Nanobody variants against a Microgenomates carrier domain

The binder covers a largely helical surface where acidic and polar side chains border a hydrophobic patch that reaches the target's C-terminus. The target is a carrier domain-containing protein from the unclassified Microgenomates group, possibly just one domain of it. All structures are predicted, and every binding outcome is computed from them, not measured.

Target sequence: MDQQQKKTLYQLIVNTLGCNPGQLSQGTEFGADLNASPLEMERLVSLIEREFDIELSATKPGELMNIGQLVTDIEEAML

Starting nanobody: DVQLVESGGGLVQPGGSLRLSCAASESLLSSSNMAWYRQGPGEQRELVAVINSRGYTAYADSVKGRFTISRDNAKNMVYLLMSNLRPEDTAVYYCNRKRSEPWGQGTQVTVSS

Here is the predicted structure of the unmutated complex.
């Protein structure tokens, strides 16, 4: 995932979760670090699917641990 | 029929770089998902990199961080910039629309000391 793609992904995360962009890194956890609710995670996954034109149906929003896992799931869904 | 012509292959030392080009005969590729594949000696053809119509990219783990796919829709070109090449990258490289046939002749990349 290149820098422009990461920027787009981070903007979706910030806008959906209402978090500080300075908190975002590969190890940032959606629950522990960002206090994301299950509803917010479902919304985030939906927005990502539309933006990247992919299906993340194998990704359970409540089981996403961190941003690095999300990046991996997005990349595998694109292949 | 749309024809895809791969070029830019050659012999290069380990750690070297090459840029592969894919020229299409028609401008119909601008809305397509494009991919680079490779086939090494005695191996099955494998997907290496994808670029979708929005310019978003994905890579096989074996090349992540070393290869960069790009496209120039105005010129109807797709590129693969290969850096830090390894002997294992030795293959014939093919460009195609994702999930599409037929294949072109490809371009040979040989990484050898």
């Amino acid at each position: 995932m290149d820098q422009q793609q990461k920027k787009t992904l981070y903007q979706l995360i910030v806008n959906t979760l209402g978090c500080n962009p300075g908190q975002l890194s590969q190890g940032t956890e959606f629950g522990a670090d960002l206090n994301a609710s299950p509803l917010e995670m479902e919304r985030l996954v939906s927005l990502i699917e539309r933006e990247f034109d992919i299906e993340l149906s194998a990704t359970k929003p409540g089981e996403l641990m961190n941003i690095g896992q999300l990046v991996t799931d997005i990349e595998e869904a694109m292949l | 029929d749309v024809q895809l012509v791969e070029s830019g292959g050659g012999l290069v030392q380990p750690g070297g770089s090459l840029r592969l080009s894919c020229a299409a005969s028609e401008s119909l590729l601008s809305s397509s998902n494009m991919a680079w594949y490779r086939q090494g000696p005695g191996e099955q053809r494998e997907l290496v990199a994808v670029i979708n119509s929005r310019g978003y990219t994905a890579y096989a783990d074996s090349v992540k961080g070393r290869f960069t796919i790009s496209r120039d829709n105005a010129k109807n070109m797709v590129y693969l910039l290969m850096s830090n090449l390894r002997p294992e990258d030795t293959a014939v490289y093919y460009c195609n629309r994702k999930r599409s046939e037929p294949w072109g002749q490809g371009t040979q990349v040989t990484v050898s000391s």

Numbering is sequential along each chain, with no antibody scheme. In the starting model, the binder's CDR2 reaches target Gln5, Glu51, Phe52, Met78 and Leu79. Framework Leu47 and CDR3 Lys98 also meet target Leu79, and framework Lys64 forms a salt bridge with target Glu75. All mutations are in the binder, and "the parent" is the best design so far.

Mutant 1. One would expect p.Tyr56Phe/p.Thr57Val/p.Ala58Met to bind more weakly than the parent. In CDR2, Tyr56 hydrogen-bonds to target Glu51, Thr57 bonds to target Gln5, and Ala58 rests on target Met78 and Leu79. The mutant removes two hydroxyls and adds bulk. Any of these could matter, but it has no reliable placement to show which.

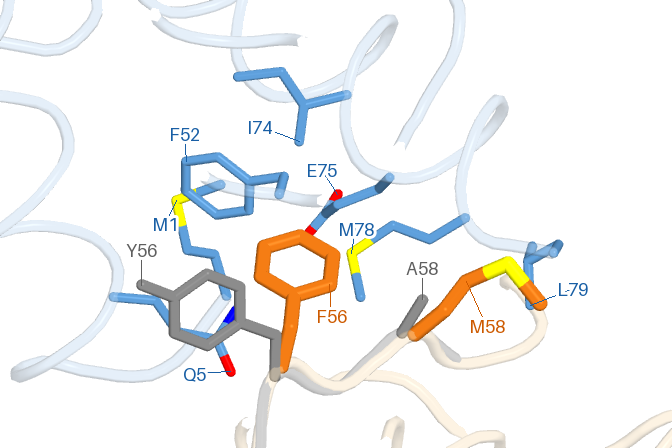
p.Tyr56Phe/p.Ala58Met overlaid on the parent's pose near target Gln5, Phe52 and Met78, with old side chains gray, new ones orange and target residues blue. Only one of the repeated predictions is pictured each time, with dashes for its possible hydrogen bonds; the text counts only contacts that most of the models share.

Mutant 2. For p.Asn52Gly/p.Arg54Gln/p.Gly55Ser, the binding prediction is a loss relative to the parent. Of these CDR2 residues, only Arg54 is firmly engaged, with a salt bridge to target Glu51 and a hydrogen bond to its backbone. Neutral glutamine cannot keep the salt bridge, though the uncertain pose leaves the cause open.

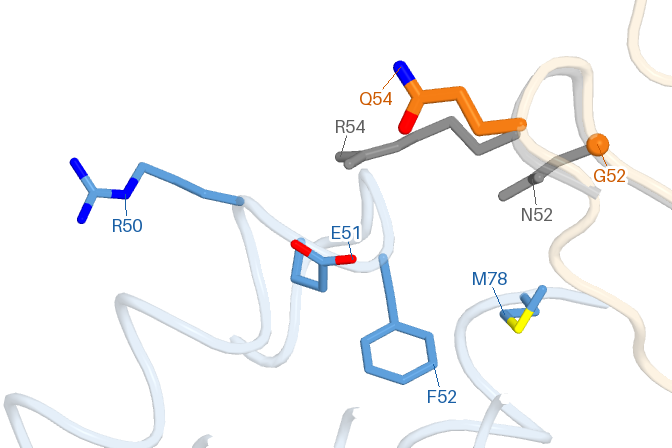
p.Asn52Gly/p.Arg54Gln overlaid on the parent's pose near target Glu51 and Phe52.

Mutant 3. With p.Leu28Ile/p.Arg54Lys/p.Tyr56Ser in place, the binder is predicted to underperform the parent. Leu28 in CDR1 has no stable contact, and lysine preserves the charge at 54. Serine removes the ring lying against target Gln5, Glu51 and Phe52, a plausible reason why the model finds no convincing fit.

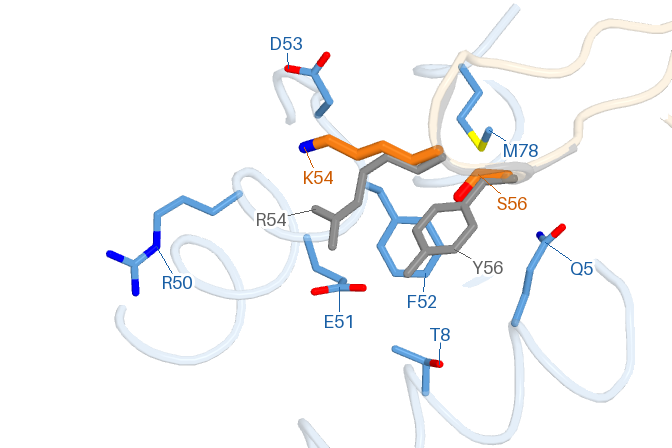
p.Arg54Lys/p.Tyr56Ser overlaid on the parent's pose near target Gln5, Glu51 and Phe52.

Mutant 4. Set p.Tyr56Leu against the parent, and predicted binding favors the parent. This mutation alone leaves the pose unresolved. Leucine has neither a flat ring nor a hydrogen-bond donor for target Glu51, which suggests that hydrophobic bulk is not enough here.

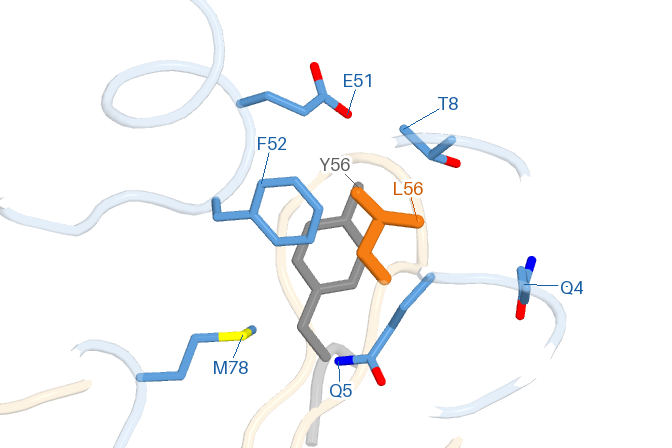
p.Tyr56Leu with target Gln5, Thr8, Glu51 and Phe52.

Mutant 5. p.Tyr56His is expected to bind more tightly than the parent. Histidine keeps tyrosine's packing and the hydrogen bond to target Glu51, and adds contact with target Thr8 and Met78, although Arg54 loses its bond to the target backbone. A compact polar ring seems to suit this partly polar site. This mutant becomes the parent.

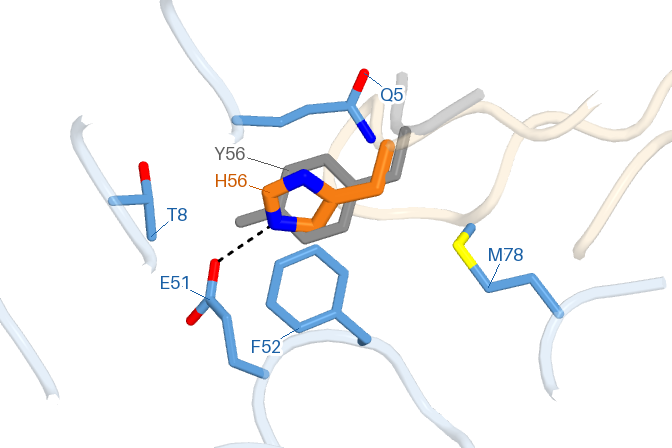
p.Tyr56His with target Gln5, Thr8, Glu51, Phe52 and Met78.

Mutant 6. Modelled binding of p.Arg54Lys/p.Ala58Arg/p.Tyr59Glu shows a large loss against the parent. Position 54 stays positive beside target Glu51, while Tyr59 only grazes target Leu79. Arginine at 58 brings a long charged chain to the hydrophobic Met78 and Leu79 of the target. That mismatch is a suspect, but no dependable pose confirms it.

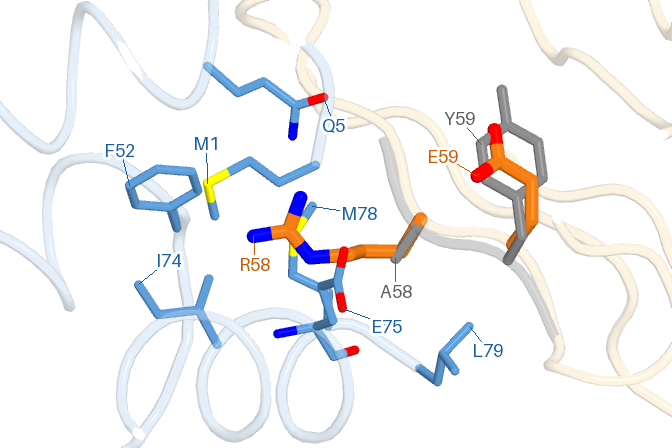
p.Ala58Arg/p.Tyr59Glu overlaid on the parent's pose near target Glu75, Met78 and Leu79.

Mutant 7. Carrying p.Asn33Lys/p.Val50Tyr/p.Thr57Ser, the binder falls far behind the parent in predicted binding. Asn33 in CDR1 hydrogen-bonds to target Asp53, Val50 in CDR2 touches target Met78, and Thr57 holds target Gln5. Lysine and serine could in principle keep polar contacts, whereas tyrosine may crowd valine's space. The complex is too uncertain to tell.

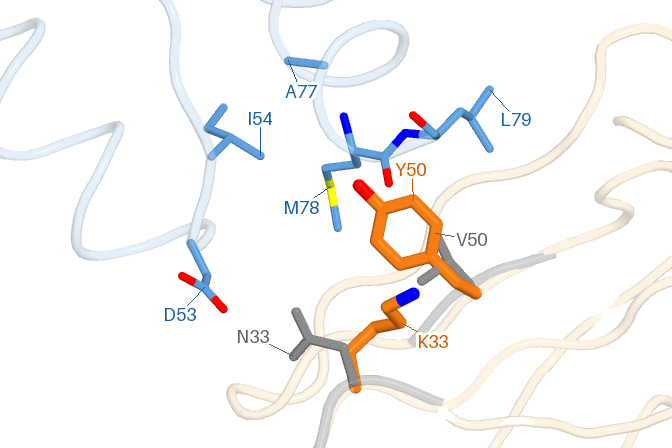
p.Asn33Lys/p.Val50Tyr overlaid on the parent's pose near target Asp53 and Met78.

Mutant 8. Between p.Thr57Met/p.Lys98Thr/p.Arg99Trp and the parent, the parent has a wide advantage in computed binding. In CDR3, Lys98 and Arg99 hydrogen-bond to the backbone of target Met78 and Leu79, respectively. Both long basic chains go, along with the Thr57 hydroxyl beside target Gln5. With no settled pose, these losses cannot be weighed separately.

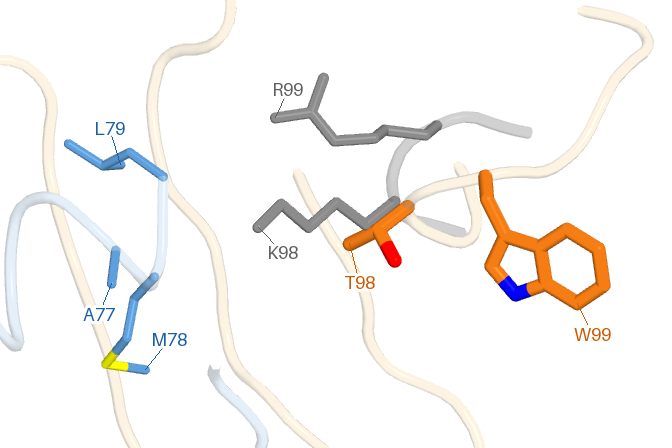
p.Lys98Thr/p.Arg99Trp overlaid on the parent's pose near target Met78 and Leu79.

Mutant 9. One would expect p.Asn33Gln/p.Met34Leu/p.Arg54Lys to bind more tightly than the parent. Gln33 trades a hydrogen bond to target Asp53 for packing, Lys54 touches target Glu51 without arginine's salt bridge, and CDR1 position 34 stays out of contact. Meanwhile, binder Asn52 gains hydrogen bonds to target Asp53 and the Glu51 backbone, so the benefit may be indirect. All three mutations carry forward.

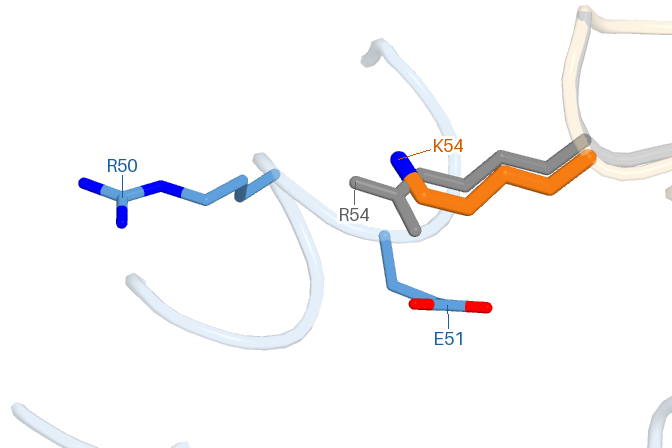
p.Arg54Lys with target Arg50 and Glu51.

Mutant 10. The binding prediction for p.Ser53Lys/p.His56Asp/p.Tyr59His is a steep drop from the parent. Ser53 and Tyr59 make only marginal contact. Aspartate at 56 removes the ring and puts a negative charge where histidine bonds to target Glu51. Repulsion is a reasonable inference, although the model cannot place this mutant reliably.

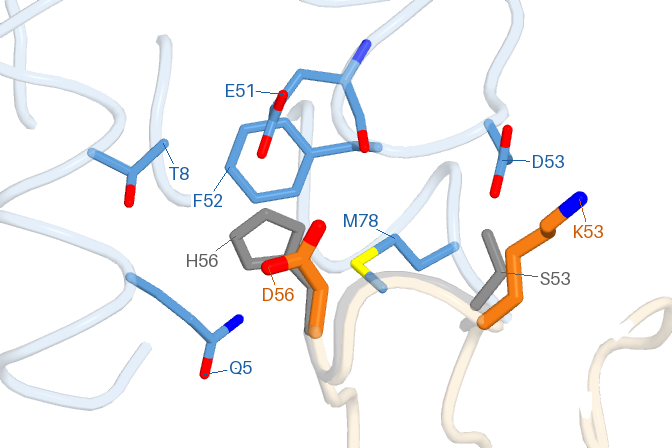
p.Ser53Lys/p.His56Asp overlaid on the parent's pose near target Glu51, Phe52 and Asp53.

Mutant 11. With p.Val50Pro/p.Ala58Phe/p.Tyr59Phe in place, the binder is predicted to underperform the parent by far. All three positions lie by target Met78 or Leu79. Proline may distort the binder's strand, and phenylalanine may be too large for the space Ala58 fills. No trustworthy pose emerges to test either idea.

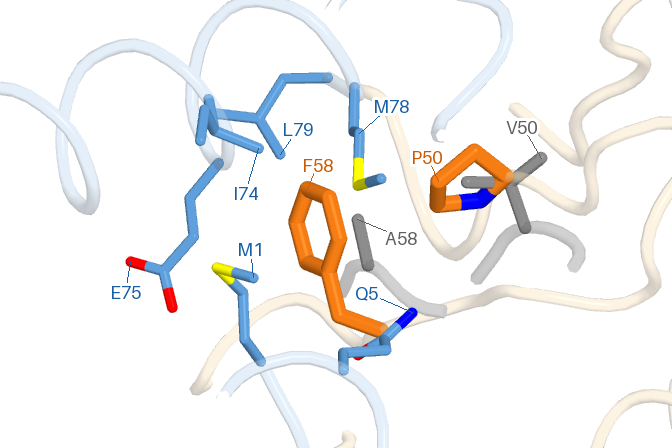
p.Val50Pro/p.Ala58Phe with target Glu75, Met78 and Leu79.

Mutant 12. For p.Ser32Arg/p.Asn52Ile/p.Arg99Asp versus the parent, the predicted binding advantage goes to the mutant. In CDR1, Arg32 forms a salt bridge with target Asp53 where serine had no steady partner, and Gln33 gains a hydrogen bond to the same residue. Ile52 exchanges asparagine's hydrogen bonds for packing on target Phe52. Position 99 has no steady contact in this parent or the mutant. Together, the gains appear to outweigh losing the Val50 and Lys98 contacts with target Met78. This is the new parent.

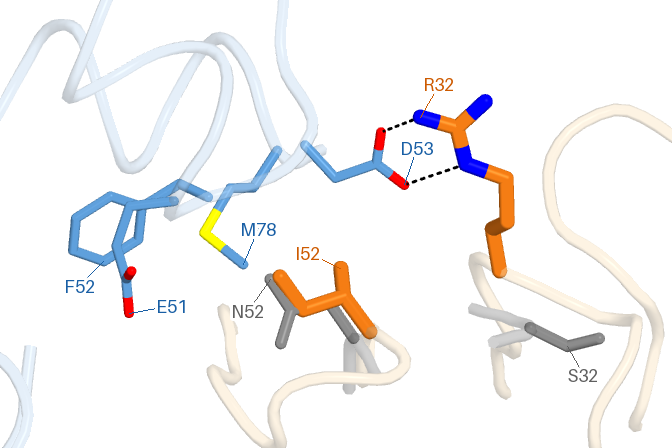
p.Ser32Arg/p.Asn52Ile with target Glu51, Phe52 and Asp53.

Mutant 13. p.Ile52Asn/p.His56Ser/p.Ala58Asn is expected to bind far more weakly than the parent. It removes both the isoleucine and the ring that meet target Phe52, and sets a polar amide against target Met78 and Leu79. Asn52 appears in earlier parents, making the other two mutations likelier suspects, but the pose is indeterminate.

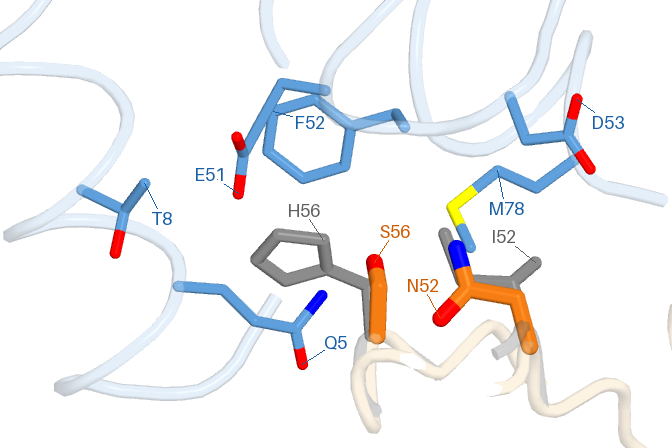
p.Ile52Asn/p.His56Ser overlaid on the parent's pose near target Glu51, Phe52 and Met78.

Mutant 14. Computed binding of p.Lys54Gln/p.Thr57Tyr/p.Ala58Phe shows a large loss relative to the parent. In this parent, Lys54 does form a salt bridge with target Glu51, which glutamine cannot. Two large rings also replace the small residues facing target Gln5, Met78 and Leu79. Lost charge and crowding could both explain the lack of a credible fit.

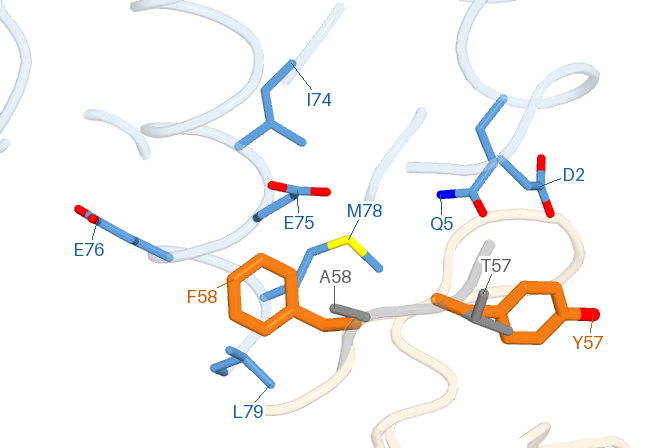
p.Thr57Tyr/p.Ala58Phe overlaid on the parent's pose near target Gln5, Met78 and Leu79.

Mutant 15. With p.Arg32Ser/p.Ile52Thr/p.Ala58Val, the binder is predicted to trail the parent badly. Thr52 still meets target Phe52, now with Asp53, and Val58 keeps alanine's partners. At target Asp53, the Arg32 salt bridge and Gln33 hydrogen bond disappear, while Gln33 packing and Ser53 hydrogen bonds appear. Thr57 also loses one bond to target Gln5, and Lys64 its salt bridge to target Glu75. The new contacts apparently do not make up for these scattered losses.

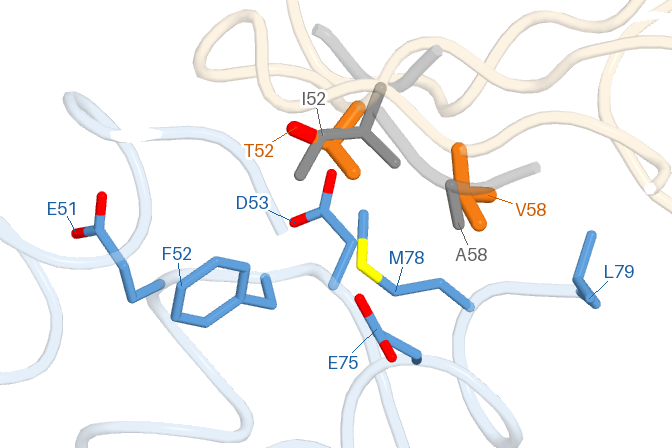
p.Ile52Thr/p.Ala58Val with target Phe52, Asp53, Met78 and Leu79.

Mutant 16. Comparing p.Arg32Thr/p.Val50Leu/p.His56Arg with the parent, predicted binding strongly favors the parent. Threonine cannot keep the salt bridge to target Asp53, and leucine enlarges a residue that only brushes target Met78 and Leu79. Arginine at 56 could complement target Glu51 but may not reproduce histidine's ring packing. The placement is too doubtful to separate these effects.

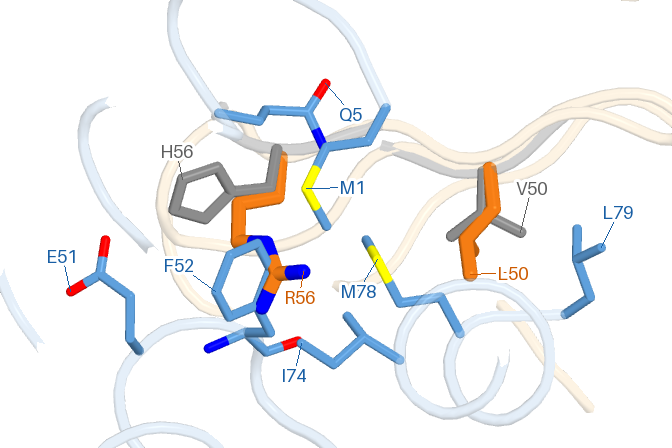
p.Val50Leu/p.His56Arg overlaid on the parent's pose near target Glu51, Phe52 and Met78.

The best design overall is mutant 12, which differs from the start by p.Ser32Arg/p.Asn33Gln/p.Met34Leu/p.Asn52Ile/p.Arg54Lys/p.Tyr56His/p.Arg99Asp. It is predicted to bind far better than the start, with moderate confidence in the modelled interface.

Final sequence: DVQLVESGGGLVQPGGSLRLSCAASESLLSSRQLAWYRQGPGEQRELVAVIISKGHTAYADSVKGRFTISRDNAKNMVYLLMSNLRPEDTAVYYCNRKDSEPWGQGTQVTVSS

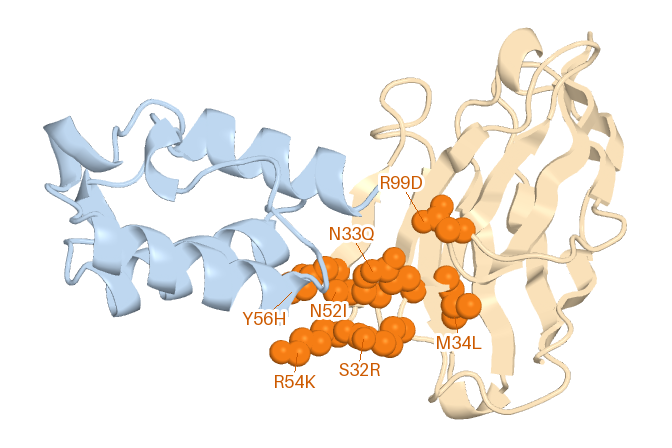
The final complex, with the target pale blue, the binder pale orange and side chains that differ from the start as orange spheres.

The predictions favor a compact polar ring at binder position 56, lying against target Gln5, Thr8, Glu51 and Phe52 and hydrogen-bonding to Glu51. Histidine there is the only improvement isolated to one mutation. With less certainty about each share, they favor Arg32 and Gln33 at target Asp53, a positive residue at 54 for target Glu51, and hydrophobic Ile52 on target Phe52. The best design also retains Thr57 bonding to target Gln5, small Ala58 against target Met78 and Leu79, Leu47 and Lys98 on target Leu79, and Lys64 paired with target Glu75.

The predictions argue against leucine at 56 and, less directly, against other side chains there that lack a polar ring. They also discourage a neutral residue at 54, extra bulk at 50 or 58, and replacing Thr57, though each of these appears only alongside other mutations.